# Side-chain requirements of a minibinder for archaeal elongation factor 1-beta

The target was elongation factor 1-beta from Archaea.

Target sequence: MAEVIITFKVMPDSPETDMEELEKTVKEKISKFAGKAEFKSNLEEIAFGLKAFNITFVMDENKGSTDSLESDITNLENVNSVEVTDIRRALG

Starting minibinder sequence: SSLMERIFREFLRRNPDEHRAMAEWARKKIGKRRRRAGEVPEDAPDEDIEVAEEDALTEIYMAIMNNPEQRAEVLRQLQ

Backbone model:
Amino acid sequence: MAEVIITFKVMPDSPETDMEELEKTVKEKISKFAGKAEFKSNLEEIAFGLKAFNITFVMDENKGSTDSLESDITNLENVNSVEVTDIRRALG
Amino acid sequence: SSLMERIFREFLRRNPDEHRAMAEWARKKIGKRRRRAGEVPEDAPDEDIEVAEEDALTEIYMAIMNNPEQRAEVLRQLQ
Repeated sequence: MAEVIITFKVMPDSPETDMEELEKTVKEKISKFAGKAEFKSNLEEIAFGLKAFNITFVMDENKGSTDSLESDITNLENVNSVEVTDIRRALG
Repeated sequence: SSLMERIFREFLRRNPDEHRAMAEWARKKIGKRRRRAGEVPEDAPDEDIEVAEEDALTEIYMAIMNNPEQRAEVLRQLQ
């Protein structure tokens, strides 16, 4: 019975995407899914001002797969893709 | 193709890691567009995928080249 620590890499749909608005929307969706509002995030330069939004959150292992959350975020108009880049167990 | 597109393509040749990242971004953009449109997902011919990837890369190119600071930076890097 443990928590998992998950990191998403979220790519915007355009170099011109408002990354602040993207971050807010993604955090809201993760909060609803995980039931928690604690995050660690940063912007990563990919190419030519094209940035990725990296976000780390914690969820209960019992929630299972994040596939539905990944799809929900990927379906946002201002999101191109979501990739899971890290999954770790949190030690109690 | 325009002079600016040719300049952008030369920049990509000189910067293969950035080219790879943009190509991956473009492929995922096309896949998302096709799923939303209800098109056949992953069994499309490779040639159709390459043409759609070029269109998505053109979109990035247009966004960059319409930004004066980014355009100047690309030109500076090609010297």

All structures and binding effects described here were predicted by computation, and none was measured experimentally.

## Contacts of binder helices 2 and 3

The first design introduced p.Lys32Val into the starting binder, the initial reference, and the predicted effect was negative. From helix 2, Lys32 had hydrogen-bonded to the backbone of target Thr74, Leu76 and Val79 while lying against Asn75. With valine, no reliable binding mode was found. A lysine amino group can bridge exposed carbonyls where a helix ends, and the short, nonpolar valine presumably left this site unsatisfied.

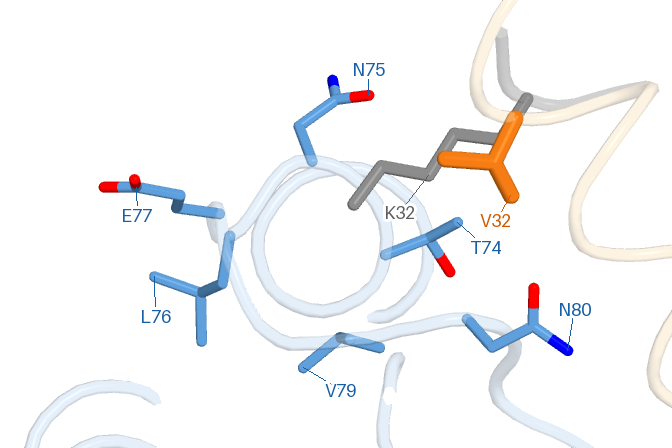
The p.Lys32Val site, with the old side chain in gray, the new one in orange, and target Thr74 to Glu77, Val79 and Asn80 in blue. Here and below, any dashes link polar atoms that lie close in one sampled model; only those that persist from model to model count as bonds in the text.

For p.Lys29Thr, the predicted effect was neutral. Lys29, in helix 2, had bonded to the backbone of target Asp13 and, through its own backbone, to Asn80. Threonine made a hydrogen bond only to Asn80. Elsewhere, binder Asn15 and Met22 met target Phe48 and Leu50, respectively, while binder Val74 left Phe48. The bond to Asp13 thus appeared dispensable.

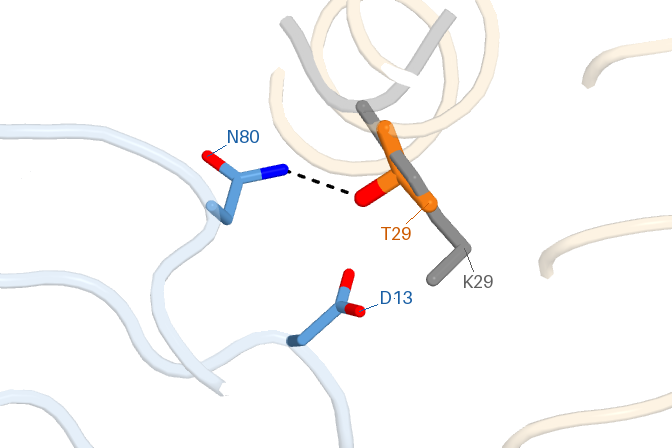
Mutation p.Lys29Thr beside target Asp13 and Asn80.

The neighboring mutation, p.Lys28Gly, had a negative predicted effect. Lys28 had rested against target Ser81, and without it the binder could not be placed with confidence. Beyond removing that contact, the flexible glycine may have destabilized helix 2.

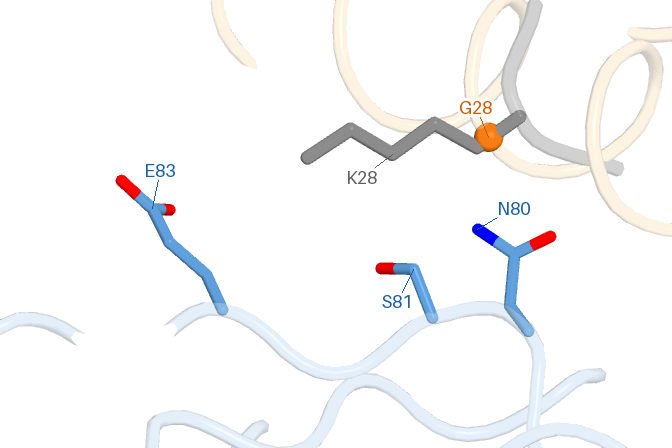
Mutation p.Lys28Gly with target Asn80, Ser81 and Glu83.

Farther along helix 2, p.Arg36Lys was neutral in its predicted effect. The arginine's hydrogen bond to the backbone of target Asn75 gave way to a salt bridge between lysine and target Glu77, apparently an even exchange of polar interactions.

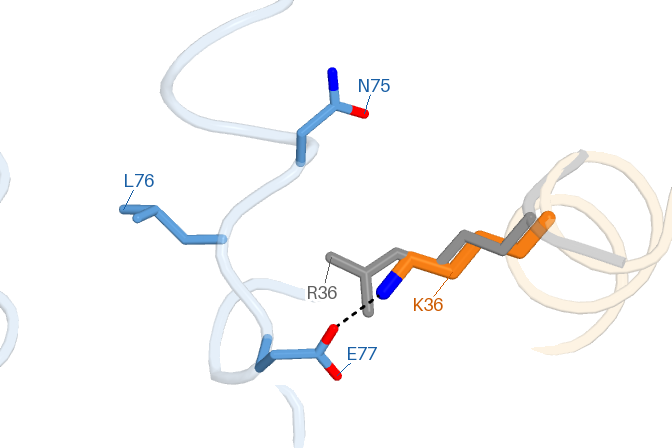
Mutation p.Arg36Lys near target Asn75, Leu76 and Glu77.

In helix 3, p.Ile64Thr also gave a neutral predicted effect. Isoleucine had packed against target Phe48, whereas the smaller, more polar threonine only grazed Phe48 and Gly49. This particular hydrophobic contact therefore seemed to contribute little.

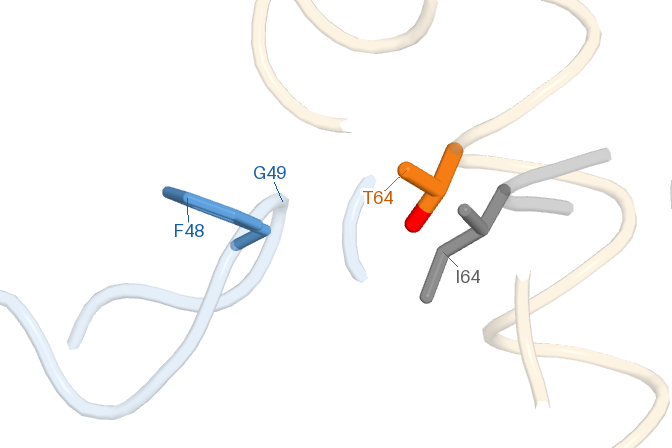
Mutation p.Ile64Thr beside target Phe48 and Gly49.

With p.Arg36Phe, the predicted effect was again neutral. The ring settled against target Thr74 in place of the hydrogen bond to Asn75, and binder Lys28 gained a salt bridge to target Glu83. Position 36 seemed permissive, accepting both charged and aromatic side chains. The starting binder remained the reference.

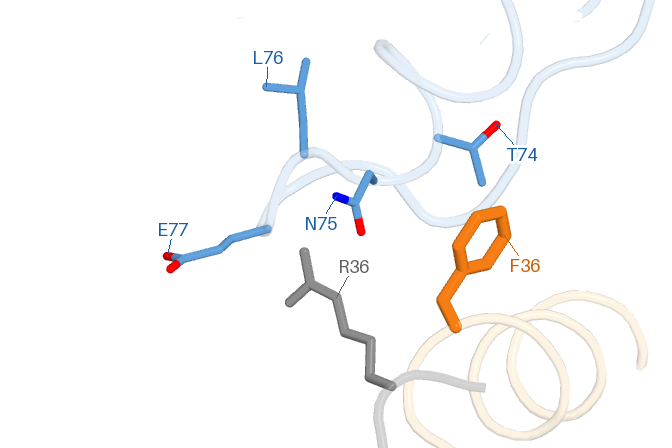
Mutation p.Arg36Phe with target Thr74, Asn75, Leu76 and Glu77.

## The middle of binder helix 2

Combining p.Met22Glu + p.Trp25Leu produced a negative predicted effect. Met22 had contacted target Ala47. Trp25 had nestled among target Met11, Asp13, Leu50 and Asn80, hydrogen-bonding to the Pro12 backbone and, through its own backbone, to Asn80. The mutant yielded no dependable model of the complex. Leucine lacks the breadth and hydrogen-bond donor of an indole, and glutamate would put charge against a nonpolar patch, so either mutation could have been responsible.

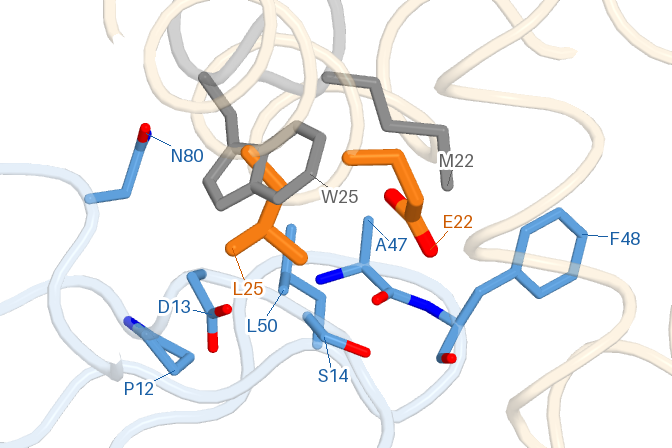
Mutations p.Met22Glu + p.Trp25Leu superimposed on the reference pose, with target Pro12, Asp13, Ala47, Phe48, Leu50 and Asn80.

The predicted effect of p.Trp25Tyr + p.Lys32Gln was negative. Both the tryptophan's packing and the lysine's bonds to the target backbone were at stake, and the binder's placement became uncertain. Tyrosine is aromatic but positions its donor differently, while glutamine can donate hydrogen bonds but is shorter than lysine and uncharged. Their individual costs could not be separated.

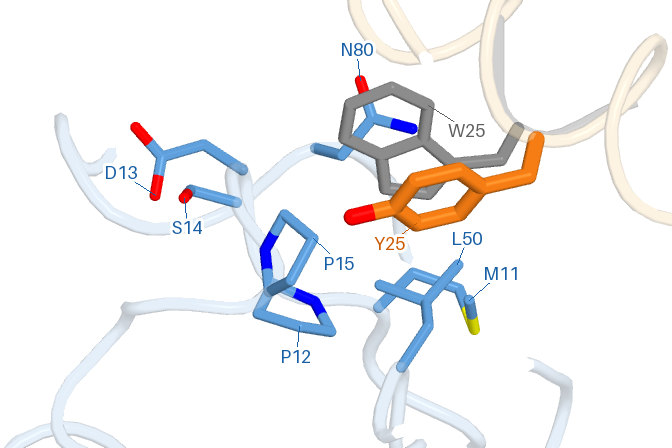
Mutation p.Trp25Tyr superimposed on the reference pose, with target Met11 to Pro15, Leu50 and Asn80.

A design carrying p.Trp25Arg + p.Lys28Asn likewise had a negative predicted effect. No convincing arrangement replaced the old contacts around target Met11, Leu50 and Ser81. Arginine may have suited this partly hydrophobic site poorly, and asparagine is a weak helix former. These paired designs together suggested that Trp25 was an anchor, although it was never mutated alone.

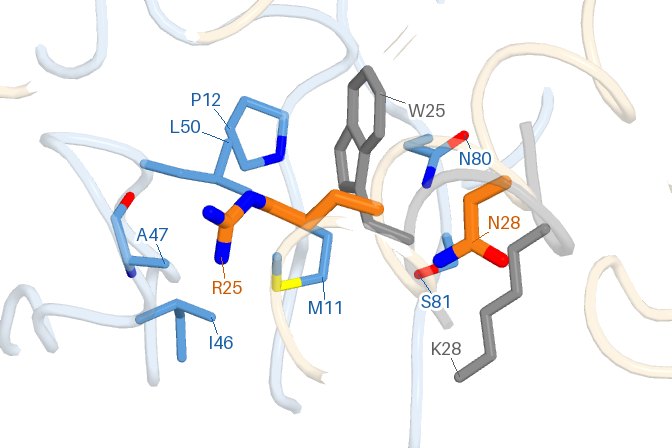
Mutations p.Trp25Arg + p.Lys28Asn overlaid on the reference pose, with target Met11, Pro12, Ile46, Ala47, Leu50, Asn80 and Ser81.

For p.Lys29Arg, the predicted effect was neutral. Arginine preserved the hydrogen bonds to target Asp13 and Asn80 and added a salt bridge to Asp13. Binder Arg33 also paired with that aspartate, and binder Arg36 leaned on target Glu77. The added charge pairs brought no evident advantage, perhaps because their attraction was offset by the cost of displacing water. The reference was unchanged.

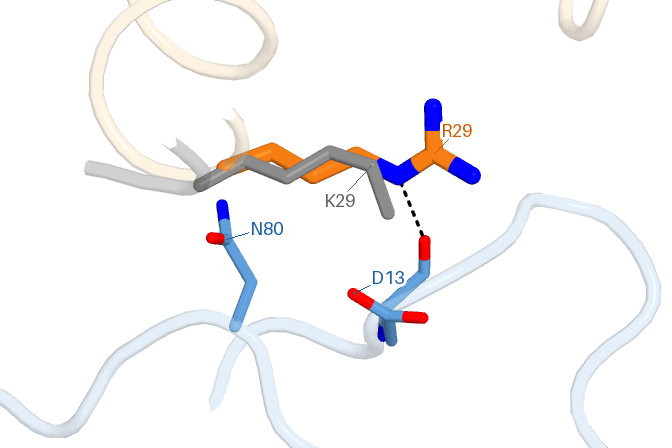
Mutation p.Lys29Arg beside target Asp13 and Asn80.

## The rim of the interface and the scaffold behind it

The predicted effect of p.His19Phe was strongly positive, and this design became the reference. His19, early in helix 2, had made no persistent target contact, and phenylalanine merely brushed target Phe48. Elsewhere, binder Asn15 and Met22 gained packing with target Phe48 and Leu50, respectively, binder Asn67 hydrogen-bonded to target Glu16, and binder Val74 left Phe48. An indirect adjustment of the fold was possible, but the same packing shifts had accompanied the neutral p.Lys29Thr, so the contacts did not readily explain so large a gain.

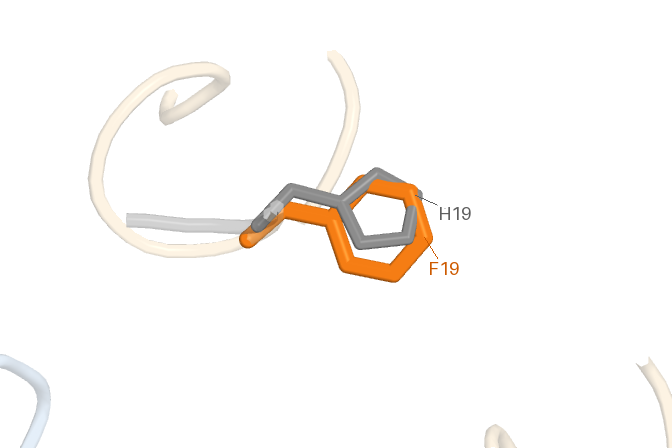
Mutation p.His19Phe, with no target residue near enough to be drawn.

Added to this reference, p.Glu73Lys had a positive predicted effect and was carried forward. Neither side chain at this helix 4 position engaged the target consistently, although binder Glu18 acquired a hydrogen bond to the backbone of target Phe48. The charge reversal might have suited the acidic target at long range or altered interactions within the binder, but no direct contact accounted for the result.

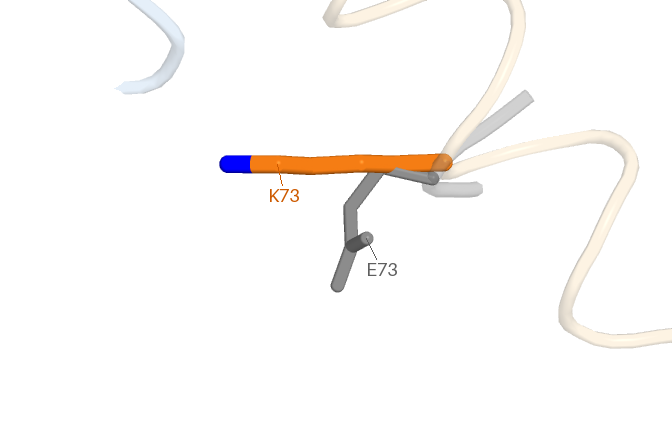
Mutation p.Glu73Lys, with no target residue within drawing range.

In helix 1, p.Ile7Ala + p.Phe11Leu gave a positive predicted effect, and both mutations joined the reference. Position 7 lacked a stable target contact before and after, while Leu11 lay against target Phe48 as Phe11 had done. Smaller side chains may have let the helix settle more comfortably around that ring, but the contacts revealed no clear cause, and neither mutation could be credited alone.

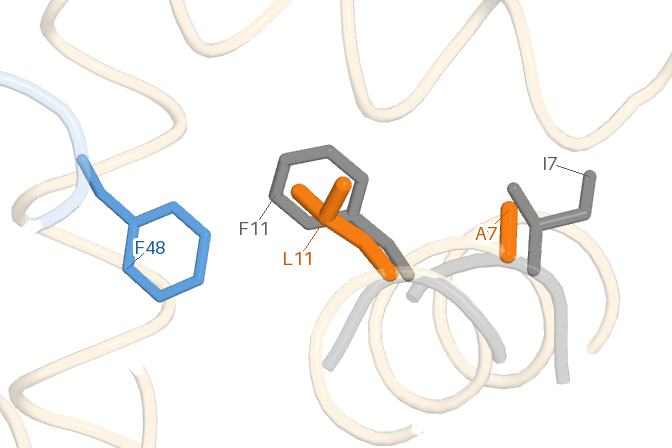
Mutations p.Ile7Ala + p.Phe11Leu with target Phe48.

## Contacts along the target's loops

For p.Lys32Leu + p.Arg36Phe, the predicted effect was strongly negative. Hydrogen bonds to the backbone of target Thr74, Asn75, Leu76 and Val79 disappeared, leaving Leu32 in marginal contact with target Val79 and Asn80, and Phe36 with Asn75. Binder Glu18 also lost its bond to target Phe48, binder Trp25 its packing with Met11, and binder Lys29 its salt bridge to Asp13. Since p.Arg36Phe alone had been neutral in the starting binder, whereas p.Lys32Val had been negative, loss of Lys32 was the likelier cause.

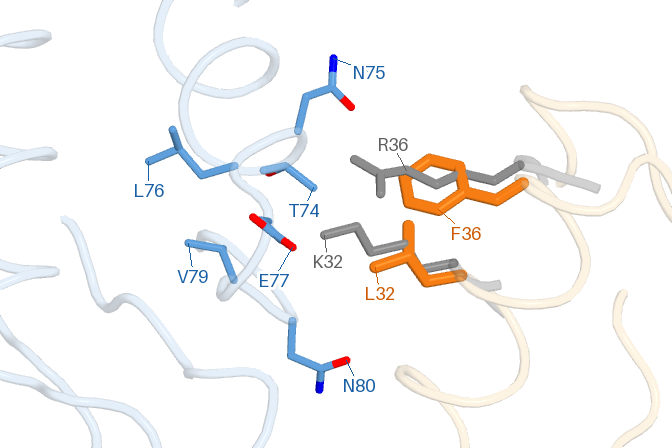
Mutations p.Lys32Leu + p.Arg36Phe with target Thr74 to Glu77, Val79 and Asn80.

The pair p.Leu12Asp + p.Asn66Tyr had a negative predicted effect. In the reference, Leu12 of helix 1 sat against target Phe48, and Asn66 of helix 3 skimmed target Glu16. Neither replacement maintained a target contact. Binder Val74 returned to Phe48, but binder Glu18 lost its bond to that residue's backbone. Exchanging a hydrophobic neighbor of the ring for a carboxylate was a plausible cause, though the tyrosine may have contributed.

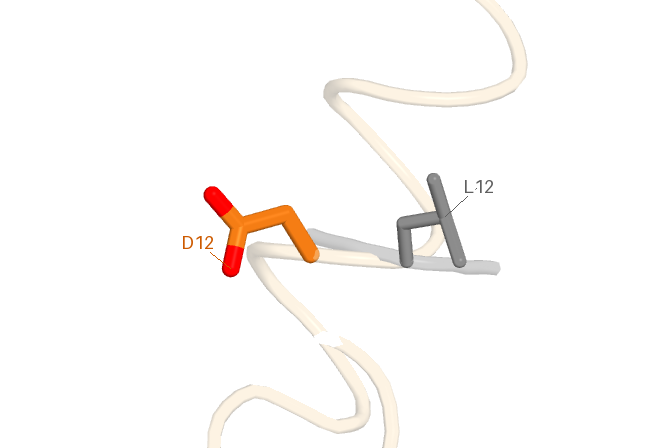
Mutation p.Leu12Asp, with the reference binder overlaid on the new pose and no target residue close enough to be drawn.

With p.Phe19His + p.Asn66Gly, the predicted effect was neutral, and the reference was retained. Positions 19 and 66 kept their glancing contacts with target Phe48 and Glu16, respectively. Restoring histidine thus did not undo the large earlier gain. The intervening mutations may have made Phe19 dispensable, or glycine may have compensated for its loss; the contacts did not distinguish these possibilities.

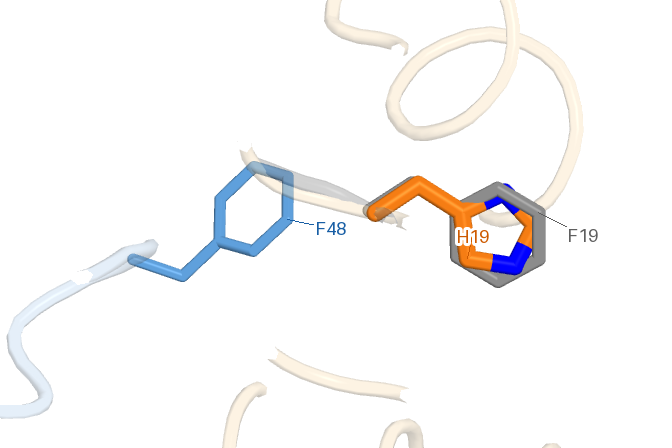
Mutation p.Phe19His beside target Phe48.

The predicted effect of p.Leu11Phe + p.Lys28Pro was negative. Position 11 still contacted target Phe48, and Pro28 pressed against target Ser81, where lysine had only lightly met Asn80 and Ser81. Binder Lys29 gained packing with target Asn80, but binder Trp25 parted from target Pro15, and binder Glu18 and Asn67 lost their hydrogen bonds to target Phe48 and Glu16. Proline probably disturbed helix 2, consistent with the glycine result at this position, although the restored Phe11 may also have carried a cost.

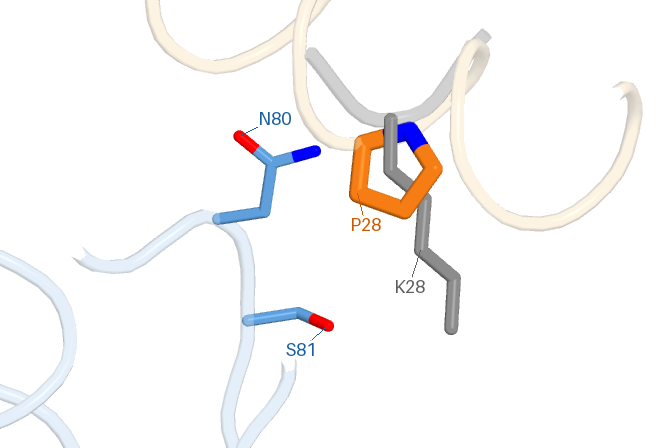
Mutation p.Lys28Pro with target Asn80 and Ser81.

## The interface as a whole

The best design carried p.Ile7Ala + p.Phe11Leu + p.His19Phe + p.Glu73Lys. Relative to the starting binder, the combined predicted effect was strongly positive, and the interface was modelled with confidence.

Final minibinder sequence: SSLMERAFRELLRRNPDEFRAMAEWARKKIGKRRRRAGEVPEDAPDEDIEVAEEDALTEIYMAIMNNPEQRAKVLRQLQ

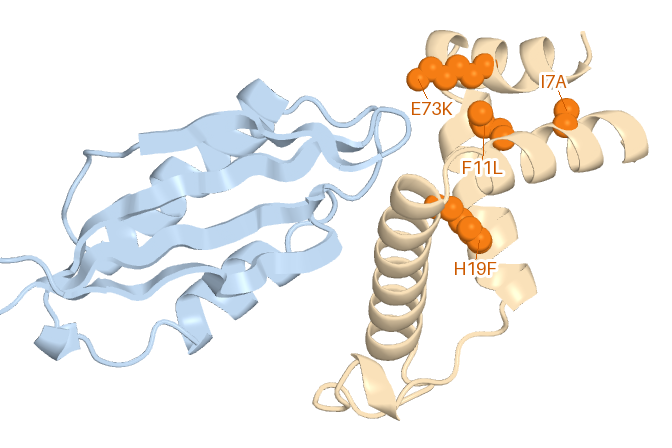
The whole final complex, with the target in pale blue, the binder in pale orange, and side chains differing from the start as orange spheres.

The predictions favored an intact helix 2 bearing Lys32 and Trp25. Position 32 called for a long, positively charged donor to reach the backbone of target Thr74, Leu76 and Val79. Position 25, on the evidence of paired mutations, appeared to need a broad aromatic ring that could lie among target Met11, Pro15 and Leu50 while bonding to the Pro12 backbone. Target Phe48 was best accommodated by a largely hydrophobic cradle that included binder Leu11, Leu12 and Met22, with binder Glu18 bonding to its backbone. The predicted gains arose at the rim or away from the target, through Lys73, Ala7 together with Leu11, and Phe19, whose benefit may have depended on context.

Binder positions 29, 36 and 64 tolerated the single substitutions tested, and extra salt bridges from 29 or 36 conferred no predicted benefit. The predictions argued against nonpolar residues at 32 and helix-breaking residues at 28. Less certainly, because the mutations came in pairs, they also disfavored replacing Trp25 or placing acidic side chains at 12 or 22, beside the target's Phe48 loop.